How can a small protein grip a surface that mixes many charges with greasy side chains? This site on a DUF2750 domain-containing protein from Succinivibrionaceae offers acidic loops, backbone available for hydrogen bonding, and nonpolar patches. Each polar group that a binder covers gives up water and needs something in return.

Target sequence: MSYQLTDREYQAALKLNADYRYQYFVKNVQKGLELFVLKNDEGILFMETESDEDDNSTTNVIPVWCHENYAKYYAEQNADVSGYEPQSISLAIFIERWADNLESSNIELAIFPLSNTDCNIVKAKELIADLKIKDEPAK

Starting design, a 70-residue minibinder: MRKVRPKELRKIVADYRGQKVAFYQVSPDILVANLEDDEIDLIILRLLAREDDGDWIVRDGGITRRLRVR

Modelled complex:
């Protein structure tokens, strides 16, 4: 029984460090035109950063993934998120309807988080700028 | 680059646009919810005041609105 390349990519992505997971996320969202959150029947999963060493501050974040299987993997690894399922958000709706609200509420994005390791935390505007670099508007 | 953990947020159930909606308080003055019409949407309300009768006064975009909290 031969191993599918999709399974191989899945396993390899889970081994990437935070910077490479960020770049992988951006590339795949640019291609798939969607990103994923975890959601239950009441709402989406929120997270927070660990306290900053200098001032003990934390930042509210929404975790996002580029594929439902990565979001599902996070939920499987963390009992605290039992009952959450992947939910797709089209990239267009994210840019048009989410980004300004996140910015005004000081909610940032945790990009492709895994349990017990660092991930990149970015503002919605920063992510959108990176997502647009490869997709220069064509006329 | 930082570690993150799930955050248990205070849940406020209220009537919003004729529906019972769960809002999560992400900061003292910010409430968020998801409302699913055609697409999943993020709703942000800013708490301006709490009334003794259990209602909250919120900013919903450009509109000030009374939120009936259950």
């Amino acid at each position: 029984m031969s191993y599918q390349l999709t399974d191989r990519e899945y396993q390899a992505a889970l081994k990437l460090n935070a910077d490479y997971r960020y770049q992988y996320f951006v590339k795949n969202v640019q291609k798939g035109l969607e990103l994923f959150v975890l959601k239950n029947d009441e709402g989406i999963l929120f997270m927070e950063t660990e306290s900053d060493e200098d001032d003990n501050s934390t930042t509210n974040v929404i975790p996002v993934w580029c594929h439902e299987n990565y979001a599902k993997y996070y939920a499987e690894q963390n009992a605290d998120v039992s009952g959450y399922e992947p939910q797709s958000i089209s990239l267009a709706i994210f840019i048009e309807r989410w980004a300004d609200n996140l910015e005004s509420s000081n909610i940032e994005l945790a990009i492709f988080p895994l349990s017990n390791t660092d991930c990149n935390i970015v503002k919605a505007k920063e992510l959108i700028a990176d997502l647009k670099i490869k997709d220069e508007p064509a006329k | 680059m930082r570690k993150v953990r799930p955050k248990e947020l205070r849940k406020i159930v209220a009537d919003y646009r004729g529906q019972k909606v769960a809002f999560y308080q992400v900061s003292p003055d910010i409430l968020v919810a998801n409302l699913e019409d055609d697409e999943i949407d993020l709703i942000i309300l800013r708490l301006l005041a709490r009334e003794d009768d259990g209602d909250w006064i919120v900013r919903d975009g450009g509109i000030t609105r009374r939120l009936r909290v259950r």

All structures and binding outcomes here are computed predictions, and none comes from an assay. Substitutions are always in the binder, and each variant is built on and compared with the template, the best design so far.

## Variant 1: N34V

N34, in the binder's third strand, lies against target I44 and hydrogen-bonds to its backbone. Would you expect N34V to destabilise the complex?

No, the complex is predicted to be much more stable, and this variant becomes the template. V34 still meets target I44, without the hydrogen bond, while binder Y24 moves from target E42 to F46. A nonpolar, strand-favouring valine probably suits an isoleucine neighbour better than an amide does.

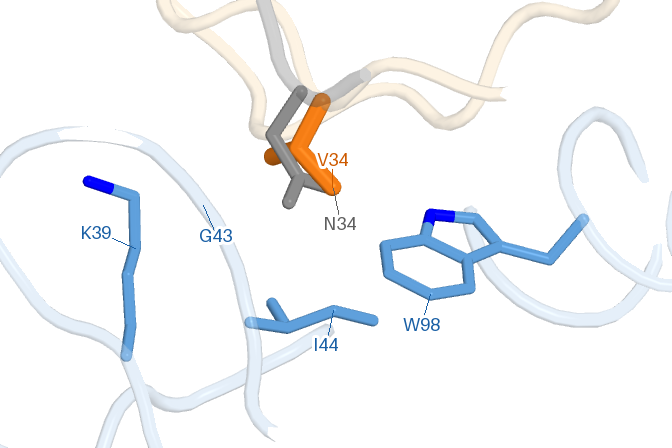
N34V, with the old side chain gray, the new one orange, and target K39, G43, I44 and W98 blue. Here and below, any dashes link polar atoms that lie close in one sampled model; a bond that most other predictions lack is treated as absent in the text.

## Variant 2: V4K

V4, in the binder's N-terminal loop, touches target M47, E48, T49 and C119. Is V4K worth making?

Probably not; binding is predicted to fall sharply. K4 forms a salt bridge with target D52, but the pose shifts and this position leaves M47 and E48. The new charge pairing apparently fails to repay the rearrangement.

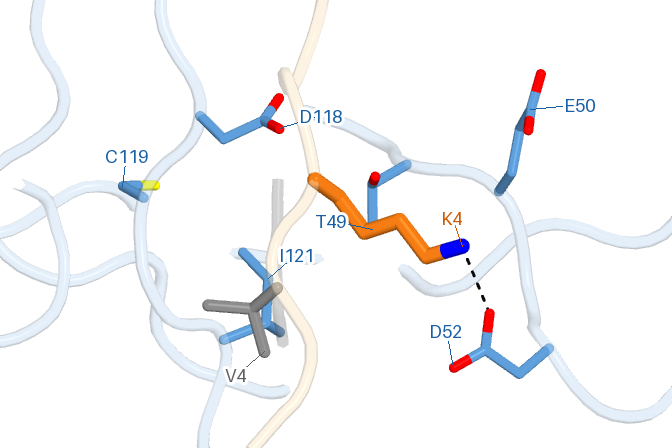
V4K near target T49, D52, C119 and I121, with the old binder overlaid on the new pose.

## Variant 3: V26Q/E39Q

Binder V26, in the second strand, touches target I107 and bonds through its backbone to N60. Binder loop residue E39 rests on target I93. Could V26Q/E39Q give a tighter hold?

No, the modelled hold stays similar, and the template is kept. Q26 adds hydrogen bonds to target N60 and the S105 backbone, and Q39 reaches target R97 as well as I93. The added bonds may merely replace bonds to water.

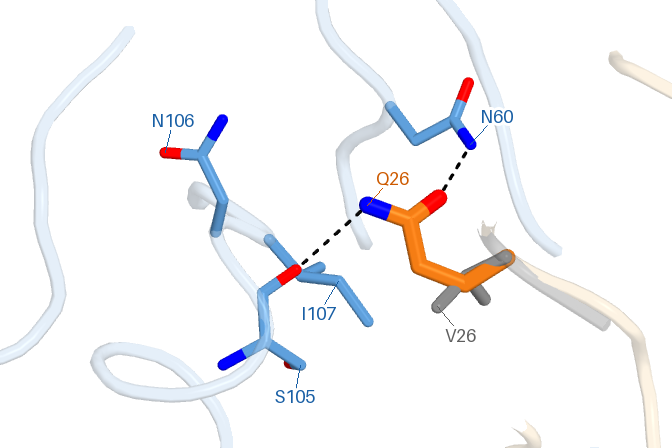
V26Q beside target N60, S105 and I107.

## Variant 4: V4E/R5K

Binder V4 sits against target M47, E48, T49 and C119, while its neighbour R5 holds target E48 by a salt bridge and a backbone bond. Gain, loss or no change from V4E/R5K?

A large predicted loss. The pose shifts, with E4 bonding to target T49 and C119, and K5 to target E50 and D118. Losing the valine's packing and the arginine's bridge could both matter, and their effects cannot be separated.

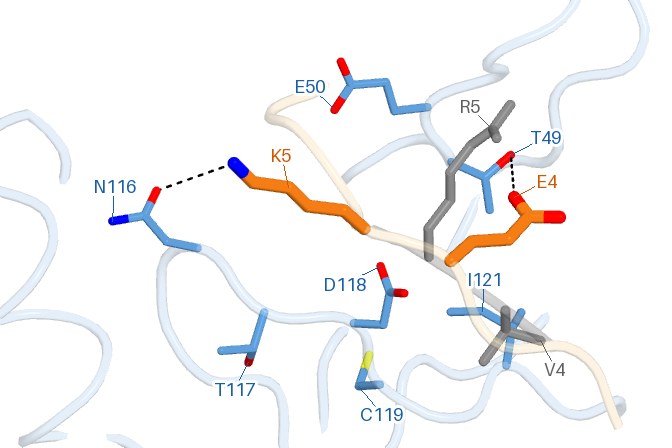
V4E/R5K near target T49, E50, D118 and C119, with the old binder overlaid on the new pose.

## Variant 5: P6L

Binder loop residue P6 nestles against target M47, D80 and V81. Would you expect P6L to destabilise the complex?

No, predicted stability is about the same, so proline stays. L6 touches the same residues, although binder K7 loses its backbone bond to target F46. Either nonpolar side chain seems adequate here.

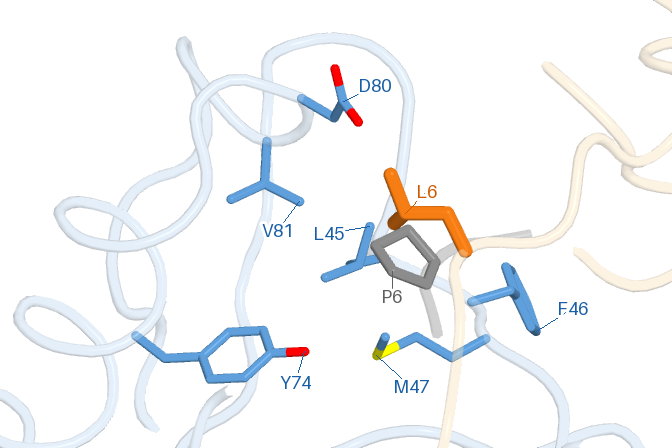
P6L beside target M47, D80 and V81.

## Variant 6: R2H

Near the binder's N-terminus, R2 hydrogen-bonds to target T49 and the backbones of E50 and C119. Is R2H worthwhile?

Not for binding; no real change is expected, and the template stands. H2 keeps the backbone bond to target C119 and touches T49 and I121. The lost hydrogen bonds probably contribute little in this pose.

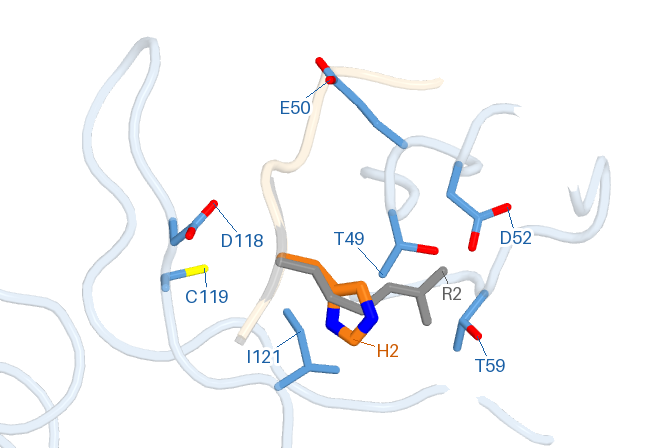
R2H beside target T49, E50, C119 and I121.

## Variant 7: V4K/E36I

Binder V4 contacts target M47, E48, T49 and C119, and binder E36, in the third strand, forms a salt bridge with target K39. Could V4K/E36I tighten the hold?

Yes, a tighter hold is predicted, and both substitutions join N34V in the template. I36 settles among target K39, I44, Q87 and W98. The pose shifts, bringing salt bridges from binder K4 to target D55 and from binder R2 to target E108.

V4K alone fares badly on the same template, so E36I makes the difference, plausibly by covering nonpolar surface that glutamate suits poorly. E36I is never tried alone, so whether K4 adds anything over valine remains open.

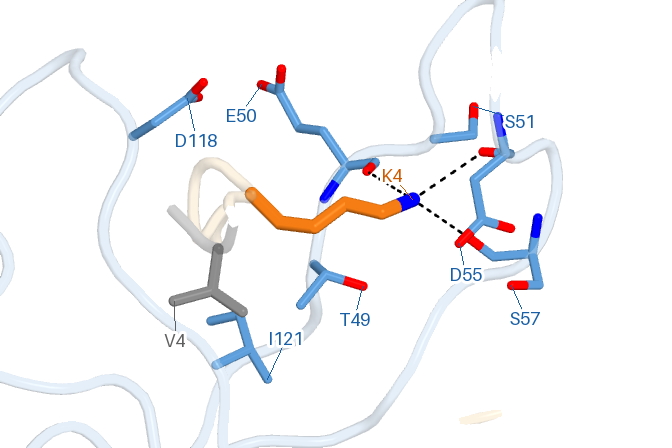
V4K near target T49, E50, D55 and I121, with the old binder overlaid on the new pose.

## Variant 8: R2L

Binder R2 now pairs with target E108 and lies along I121, bonded backbone to backbone. Gain, loss or no change from R2L?

A loss, computed to be large. L2 still touches target I121, but the bridge and backbone bond vanish, the pose shifts, and binder M1 leaves target Y22, N120 and V122. Arginine, replaceable by histidine in the earlier pose, seems to anchor the chain end in this one.

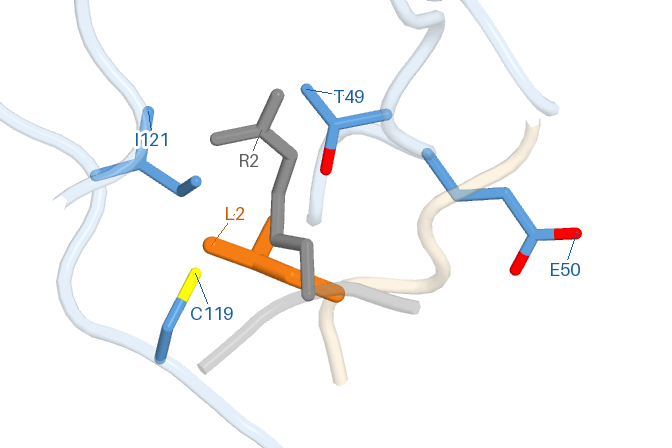
R2L near target T49, C119 and I121, with the old binder overlaid on the new pose.

## Variant 9: K4N/L9Q

Binder K4 bridges to target D55 and touches T49 and I121. Further along the loop, L9 covers target F46, M47 and E48. Would you expect K4N/L9Q to destabilise the complex?

Yes, the prediction is a far less stable complex. N4 loses target D55 and I121, while Q9 gains hydrogen bonds to target N60 and the F46 backbone. The missing charge pair, a polar amide on a greasy patch, or both may be responsible.

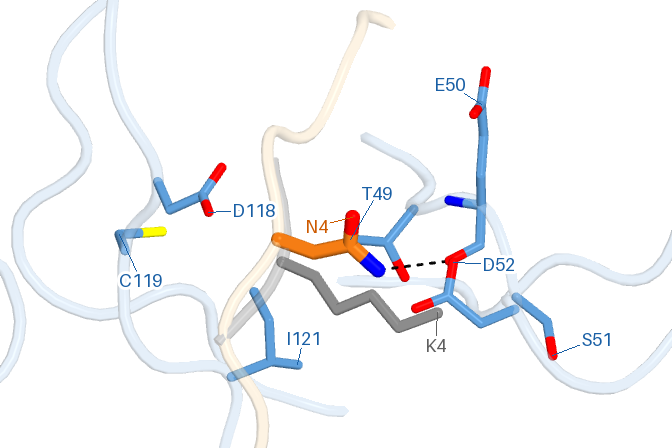
K4N beside target T49, C119 and I121.

## Variant 10: K7A/E39Q

Binder loop residue K7 holds target E48 through both backbone and charge, and binder E39 pairs with target R97. Is K7A/E39Q worth making?

Probably not; a steep drop in binding is predicted. The pose shifts and A7 bonds to the backbone of target F46 instead, while Q39 hydrogen-bonds to target R97. Suspicion falls on K7A because variant 3 tolerates E39Q, though that is on another template and alongside another substitution.

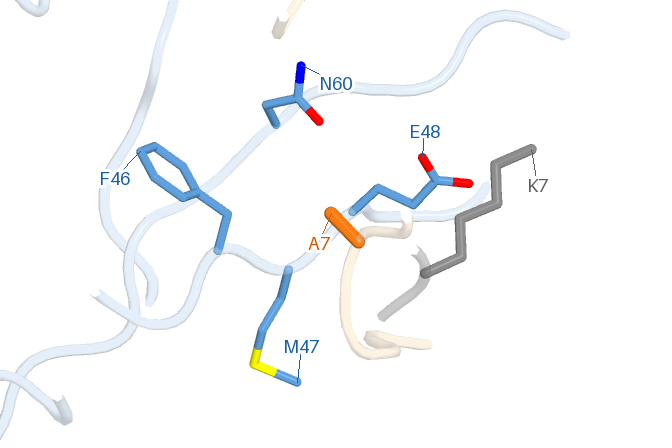
K7A near target F46, M47 and E48, with the old binder overlaid on the new pose.

## Variant 11: E39N/D41N

Binder E39 and fourth-strand D41 both form salt bridges with target R97. Could E39N/D41N strengthen the hold?

No, the expected hold is similar, and the template is unchanged. Target R97 now hydrogen-bonds to binder N41 and the backbone of N39. Neutral polar partners apparently serve this arginine about as well as acids.

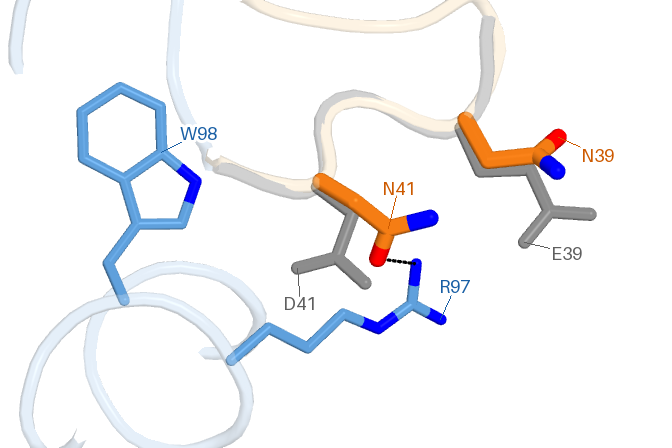
E39N/D41N beside target R97 and W98.

## Variant 12: E8K/L9F

In the binder's N-terminal loop, E8 sits near the like charge of target D80, and L9 lies over target F46, M47 and E48. Gain, loss or no change from E8K/L9F?

A predicted loss. K8 gains a salt bridge to target D80 and F9 adds contact with target N60, yet binder K7 loses its bridge to target E48. The bulkier ring or the added charge may unsettle the neighbouring loop.

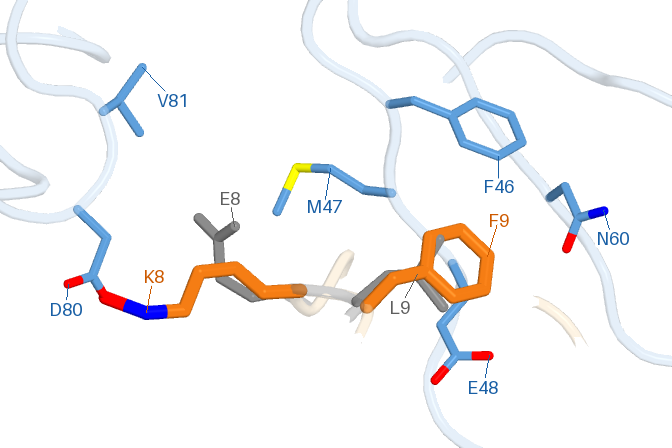
E8K/L9F beside target F46, E48, N60 and D80.

## Variant 13: E8V/Y24F

Binder E8 adjoins target D80, while Y24, in the binder's second strand, touches target F46 and hydrogen-bonds to Y84. Would you expect E8V/Y24F to destabilise the complex?

No, computed stability hardly moves, and neither substitution is kept. V8 stays against target D80 without the repulsion, and F24 stays against target F46 without the hydroxyl's bond. Both effects may be small, or they may cancel.

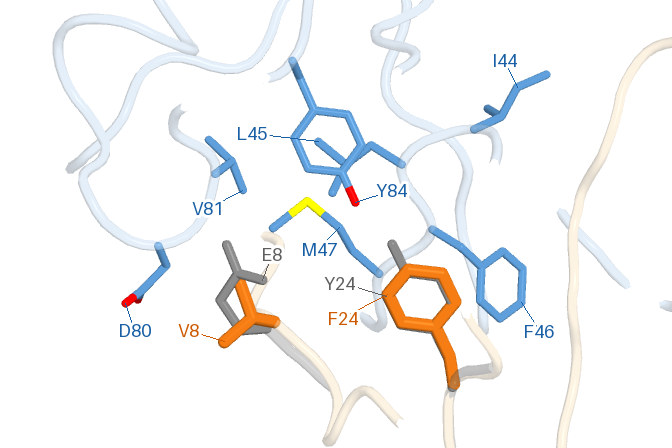
E8V/Y24F beside target F46, D80 and Y84.

## Variant 14: K7D

Binder K7 runs alongside target E48 and E50, making a salt bridge and a backbone bond with E48. Is K7D worthwhile?

Probably not; predicted binding is far weaker. The binder adopts a different pose in which D7 only grazes target E42 and Y84. A short acid is likely repelled by the glutamates that lysine complements, which fits the result of removing the lysine in variant 10.

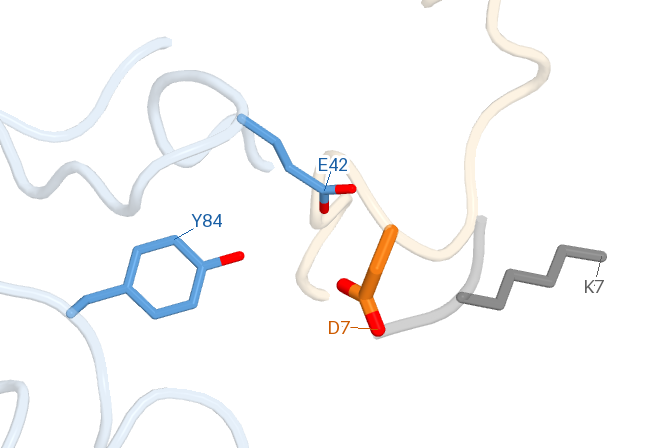
K7D near target E42 and Y84, with the old binder overlaid on the new pose.

## Variant 15: E39K

E39, in the loop before the binder's fourth strand, bridges to R97 on a target helix. Could E39K give a tighter hold?

No, the modelled hold is much looser. K39 puts a positive charge beside target R97, and distant contacts suffer too, including binder K7's bridge to target E48. Since variant 11 tolerates a neutral residue here, repulsion is a likelier cause than the lost R97 bridge.

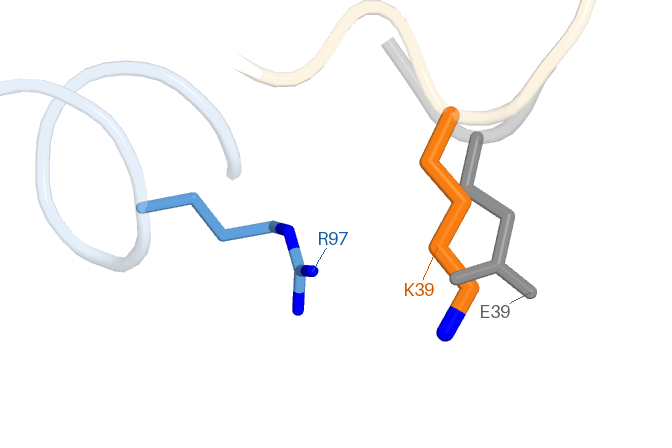
E39K beside target R97.

## Variant 16: R5K/E8S

Binder R5 touches target E50, N116 and T117, with hydrogen bonds to E50, N116 and D118. Binder E8 borders target D80. Gain, loss or no change from R5K/E8S?

A large loss is predicted. K5 keeps the backbone bond to target E50 but loses T117 and the bonds to N116 and D118, while S8 scarcely reaches the target. Lysine probably cannot reproduce arginine's broad hydrogen-bonding group, though lost packing at position 8 may also count.

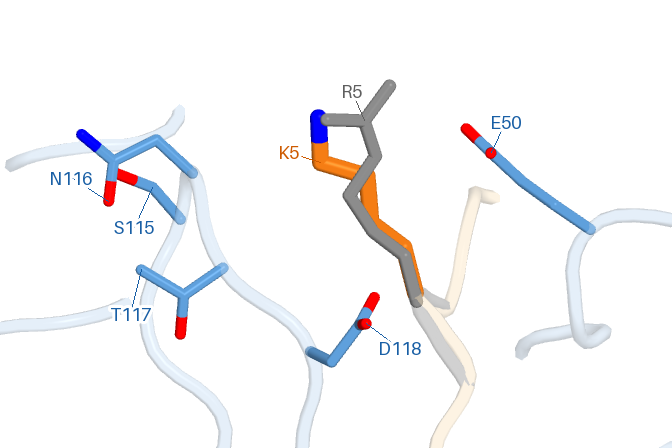
R5K beside target E50, N116, T117 and D118.

## What the predictions favor

The best design is variant 7, which carries V4K/N34V/E36I and is predicted to bind far better than the start, with a confidently modelled interface.

Final sequence: MRKKRPKELRKIVADYRGQKVAFYQVSPDILVAVLIDDEIDLIILRLLAREDDGDWIVRDGGITRRLRVR

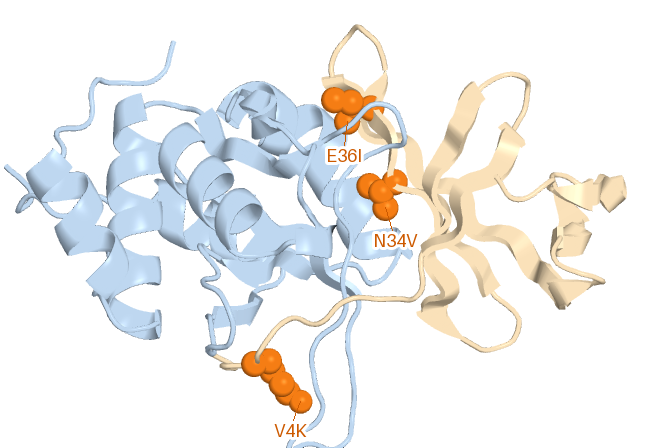
The final complex, with the target pale blue, the binder pale orange, and the V4K/N34V/E36I side chains as orange spheres.

The predictions favor branched nonpolar residues at binder positions 34 and 36, facing the target patch around I44, F46 and W98. Binder L9 and Y24 also cover target F46, and binder L42 covers target W98, though their individual contributions are untested.

Along the N-terminal loop, they favor backbone pairing backed by long basic side chains: binder R2 at target E108, K7 at target E48 and, on weaker evidence from paired substitutions, K4 at target D55 and R5 at target N116. K4 is favored only in company with I36. Opposite target R97, binder positions 39 and 41 accept acids or neutral amides.

In this pose, the predictions argue against an acid at binder position 7, a base at 39 and leucine at 2. They also warn against judging a substitution by its new salt bridge or hydrogen bond alone, since several variants gain one and are predicted to bind no better, or much worse.